Designing an antibody Fv against Mu phage Ner

The target is the transcriptional regulator Ner of phage Mu: MERFDRDWHKADIKAALEKAGTNYEKLAEEHGIAGSTLRNALRFKYPKCERIIAQKIGVEPEVIWPSRYSQKCA

The starting heavy chain (HC) and light chain (LC), each numbered sequentially: VH: QVQLQQSGAELMKPGASVKISCKATGYTGTNLILAWVKQRPGHGLEWIGEILVQHGLTNYNEKFKGKATFTADTSSNTAYMQLSSLTSEDSAVYYCARVDDELEVIDYWGQGTTLTVSS VL: DIQMTQTTSSLSASLGDRVTISCRASQDLYDDLNWYQQKPDGTVKLLIYYASTLFSGVPSRFSGSGSGTDYSLTISNLEQEDIATYFCQQDNPSPLTFGGGTKLEIK

Every structure and every shift in binding described here comes from computation, not experiment.

1. HC N31, in CDR-H1, rests on target S36 and hydrogen-bonds to N40. What happens with N31D? Prediction: The candidate is a poorer predicted binder, so the starting design remains the incumbent. Aspartate hydrogen-bonds to target T37 and N40, while HC D101 takes over the packing on S36. These neutral partners may not repay the cost of stripping water from a charge.

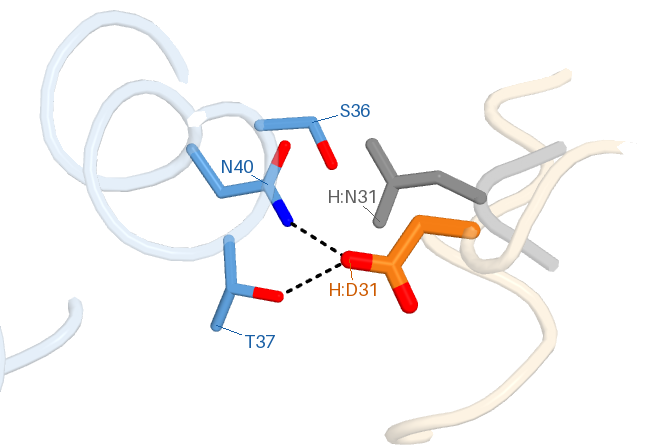
HC N31D beside target S36, T37 and N40, with the old side chain gray, the new one orange and the target blue. These views use one predicted model apiece and draw its polar contacts as dashes; only those that persist from model to model count as bonds in the text.

2. HC L57, in CDR-H2, lies against the target's loop aromatics F44 and Y46. How does L57P fare? Prediction: It is expected to reduce affinity and is dropped. Proline keeps F44 but loses Y46, probably for lack of reach, and may also constrain the backbone.

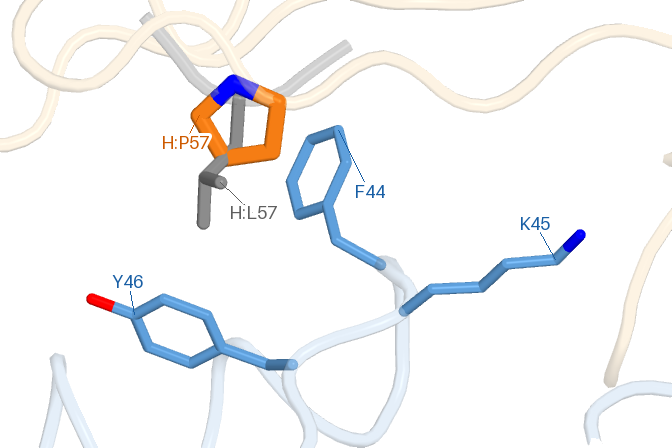
HC L57P with target F44, K45 and Y46.

3. HC D101, in CDR-H3, only grazes target S36 and R39. What does reversing its charge with D101K do? Prediction: The candidate is inferior by the score. Lysine hydrogen-bonds to target N40, but HC N31 loses its own bond there, and HC K65 comes close to the like charge of target K45. Extra positive charge probably suits this basic surface poorly.

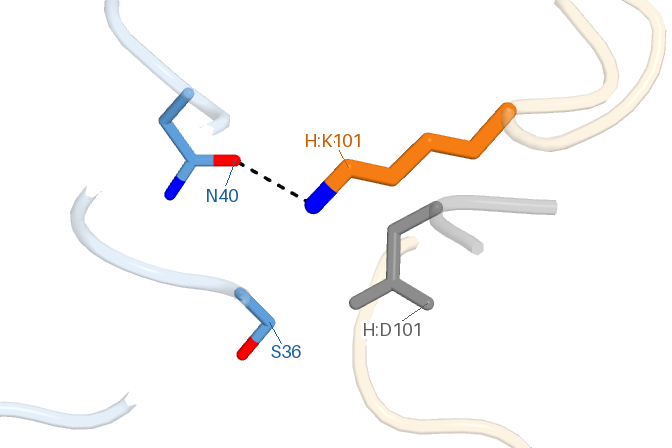
HC D101K with target S36 and N40.

4. HC L52, in CDR-H2, packs against target N40 and F44. What follows from L52A? Prediction: This change is expected to enhance affinity and gives a new incumbent. Alanine still touches F44, HC H55 gains hydrogen bonds to target T37 and N40, and HC L57 reaches N40, although HC E104 loses its salt bridge to target K10. Removing bulk seems to let the loop settle closer to the target helix.

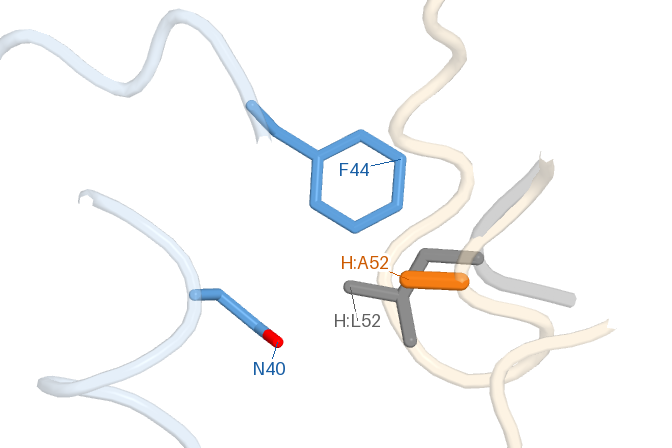
HC L52A with target N40 and F44.

5. LC Y30, in CDR-L1, leans on target H9. How does Y30S compare? Prediction: The score is about level, and the incumbent stays. Serine hardly reaches H9, which suggests that the tyrosine's contact contributes little.

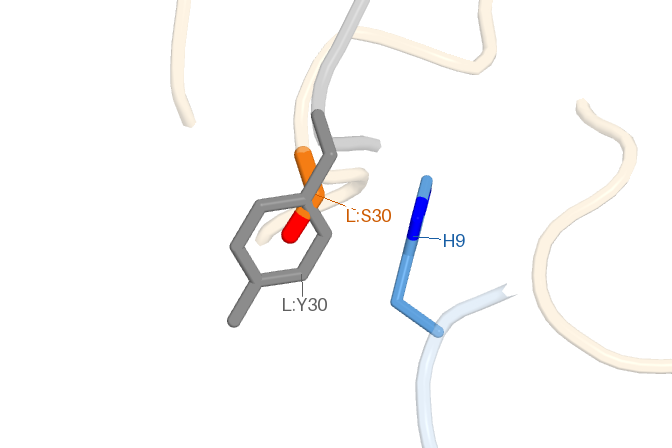
LC Y30S with target H9.

6. HC I33 packs on target F44, LC Y30 on H9, and LC D32 hydrogen-bonds to H9 and forms a salt bridge with K10. What if HC I33N, LC Y30H and LC D32Q come together? Prediction: Expected affinity is essentially unchanged, and none is kept. The asparagine retains F44 and bonds to target N40, the histidine bonds to H9, and the glutamine packs on H9 and K10 without the salt bridge. HC H55 loses its bond to N40. Gains and losses may cancel.

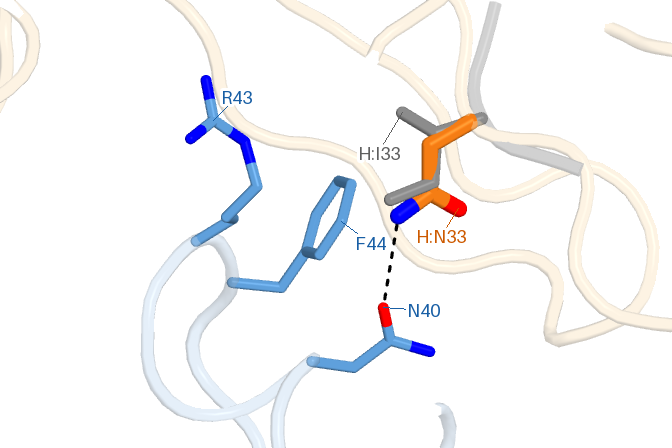
HC I33N with target N40, R43 and F44.

7. HC L57 now touches target N40, F44 and Y46. Where does L57V leave the design? Prediction: It makes a poorer predicted binder. Valine holds only F44, HC H55 loses its bonds to target T37 and N40, and HC E104 loses a salt bridge to target R43. As with proline, a shorter side chain seems unable to span this patch.

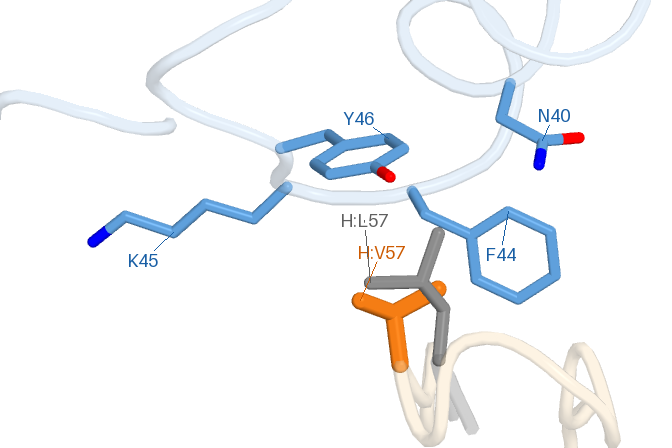
HC L57V with target N40, F44, K45 and Y46.

8. HC N31 contacts target S36 and N40, HC I33 packs on F44, and HC T58 just brushes F44. What comes of combining N31D, I33L and T58S? Prediction: The combination is inferior by the score. The leucine and serine keep their predecessors' contacts, but the aspartate barely meets the target, and HC H55 loses its bond to N40. N31D is a plausible cause, having lost on its own earlier, though it is not isolated here.

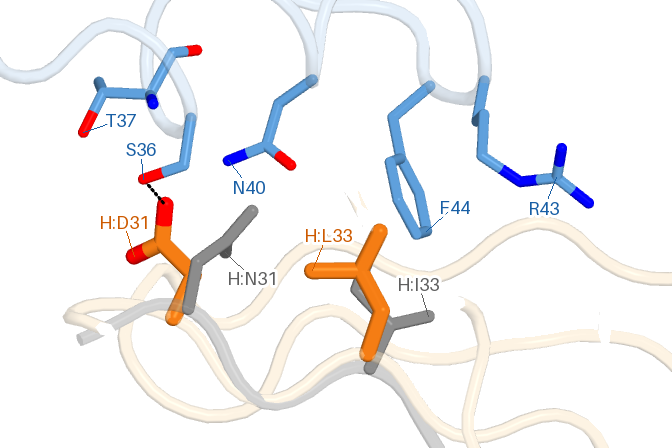
HC N31D and I33L with target S36, T37, N40, R43 and F44.

9. HC E104, in CDR-H3, packs on target K10 and R43 and forms a salt bridge with R43. What is the effect of E104Q? Prediction: The candidate is superior by the score and becomes the incumbent. Glutamine hydrogen-bonds to R43 and extends its packing to target L42, while HC D101 gains a salt bridge to target R39. With HC E50 and LC D91 already paired with R43 in the starting design, another acid may be surplus there.

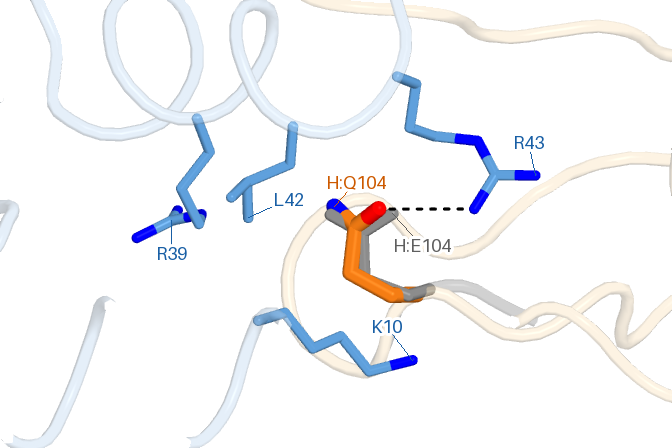
HC E104Q with target K10, R39, L42 and R43.

10. HC H55, in CDR-H2, packs on target T37 and hydrogen-bonds to T37 and N40. How does H55F perform? Prediction: Modelled affinity holds about steady, and the incumbent stands. Phenylalanine keeps the packing without the hydrogen bonds, so those bonds may be worth little more than bonds to water.

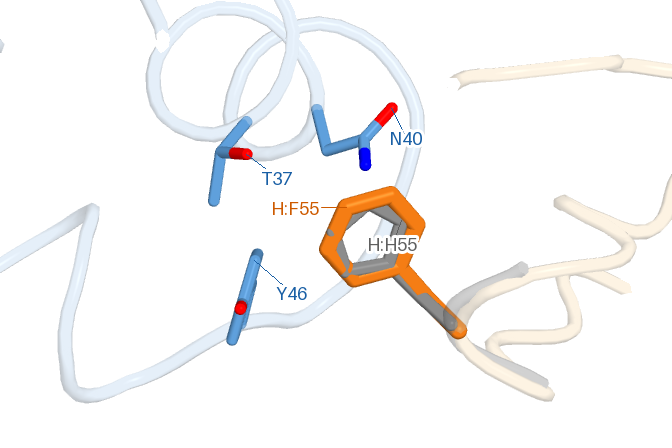
HC H55F with target T37, N40 and Y46.

11. Starting again from HC H55 and its contacts with target T37 and N40, what about H55Y? Prediction: It is a comparable predicted binder and is not adopted. Tyrosine bonds to T37 and packs on both T37 and target Y46, but gives up N40. The position appears tolerant of different rings.

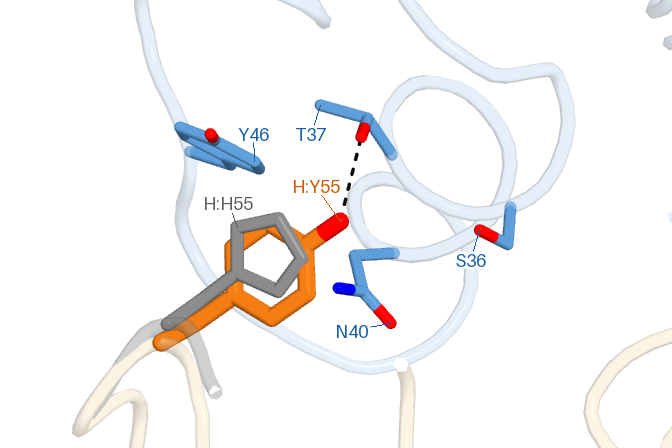
HC H55Y with target S36, T37, N40 and Y46.

12. HC H55 bonds to target T37 and N40; in CDR-L3, LC D91 forms a salt bridge with target R43 and LC N92 packs on H9. What do HC H55F, LC D91S and LC N92Y do together? Prediction: The score hardly moves, so the incumbent remains. The phenylalanine rests on T37, and the tyrosine packs on target D7 and H9 and bonds to the backbone of D7 and W8. The serine gives up the R43 salt bridge, a loss that may offset the tyrosine's new contacts.

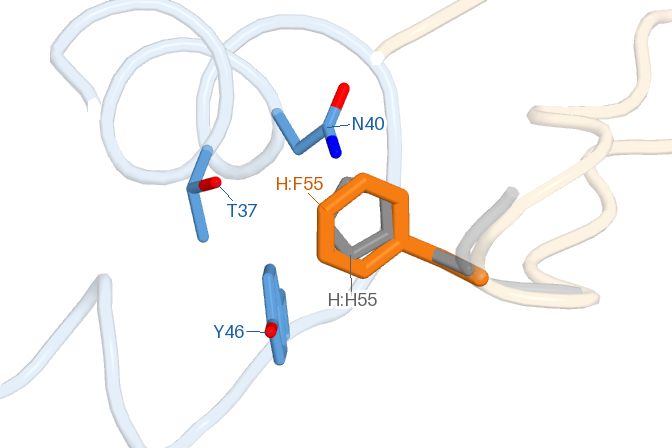
HC H55F with target T37, N40 and Y46.

13. HC H55 and LC N92 have those same contacts, and LC Y30 by now scarcely touches target H9. How do HC H55F, LC Y30I and LC N92Y fare as a set? Prediction: They yield a better predicted binder, and all three pass into the new incumbent. The phenylalanine packs on T37 and the isoleucine on H9. The tyrosine lies against target R6, W8 and H9, with hydrogen bonds involving backbone to R6 and D7. LC D28 also bonds to R6, and HC E50 packs on R43. Since H55F alone makes no clear difference, the gain probably comes from wider LC coverage of this loop with LC D91 intact, though no single change can be credited.

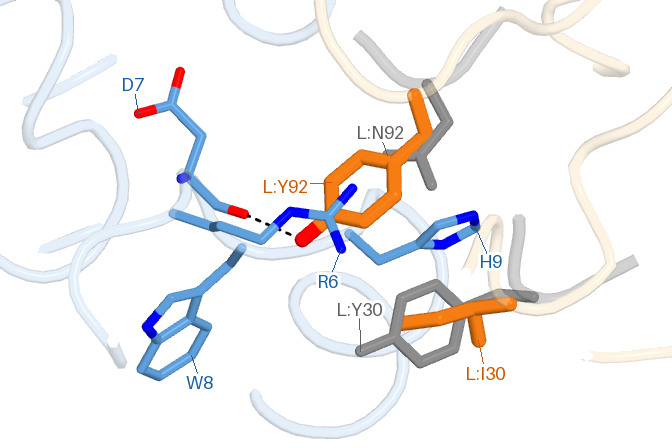
LC N92Y and Y30I with target R6, D7, W8 and H9.

14. HC N31 bonds to target S36 and N40, HC L57 covers N40, F44 and Y46, and HC Q104 packs on K10, L42 and R43 while bonding to R43. What results from N31H, L57W and Q104D? Prediction: They are expected to reduce affinity sharply and are discarded. The histidine keeps S36 but loses N40, and the tryptophan touches the same residues as leucine. The aspartate forms salt bridges to K10 and R43 but loses L42. HC D101 no longer packs on target S36 and R39, nor HC E50 on R43. Crowded acids or added bulk may disturb the fit, but the causes cannot be separated.

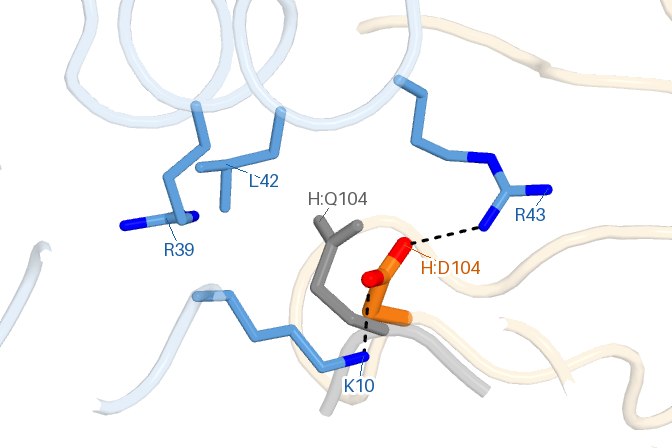
HC Q104D with target K10, R39, L42 and R43.

15. HC F55 rests on target T37. What does F55L bring? Prediction: Expected affinity is much the same, and the incumbent is retained. Leucine only skims target T37, N40 and Y46, suggesting that even a ring is optional here.

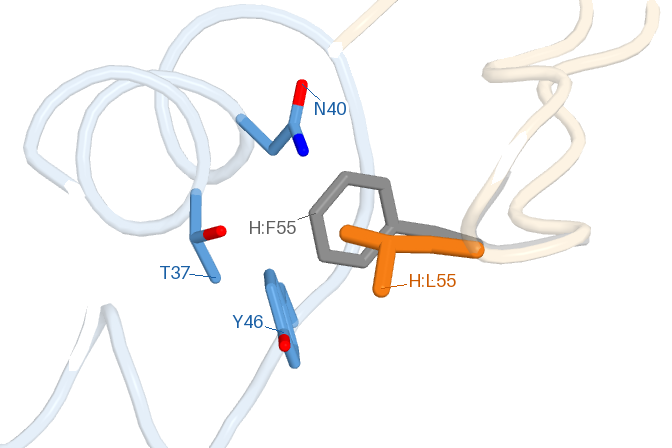
HC F55L with target T37, N40 and Y46.

The best design is candidate 13, carrying HC L52A, H55F and E104Q with LC Y30I and N92Y. It is a far better predicted binder than the start, and its interface is modelled with confidence: VH: QVQLQQSGAELMKPGASVKISCKATGYTGTNLILAWVKQRPGHGLEWIGEIAVQFGLTNYNEKFKGKATFTADTSSNTAYMQLSSLTSEDSAVYYCARVDDELQVIDYWGQGTTLTVSS VL: DIQMTQTTSSLSASLGDRVTISCRASQDLIDDLNWYQQKPDGTVKLLIYYASTLFSGVPSRFSGSGSGTDYSLTISNLEQEDIATYFCQQDYPSPLTFGGGTKLEIK

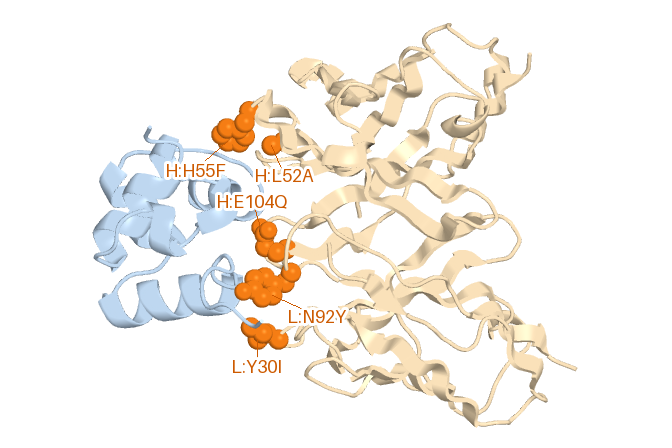
The final complex, with the target pale blue, the binder pale orange and side chains that differ from the start as orange spheres.

What, then, does Ner want from a binder? Around target F44 and Y46, the predictions favor nonpolar packing from HC I33, a small residue at HC 52 and leucine's reach at HC 57. At target S36 and N40, they favor the neutral amide of HC N31. The basic residues take acidic partners: HC E50 and LC D91 for R43, HC D101 for R39, and LC D32 for K10. Between K10, L42 and R43, however, neutral glutamine is preferred at HC 104. The target loop from R6 to H9 appears well served by tyrosine at LC 92 together with isoleucine at LC 30, while HC 55 accepts several side chains.

The predictions argue against shortening HC 57, placing aspartate at HC 31 or lysine at HC 101, and assuming that every extra salt bridge helps.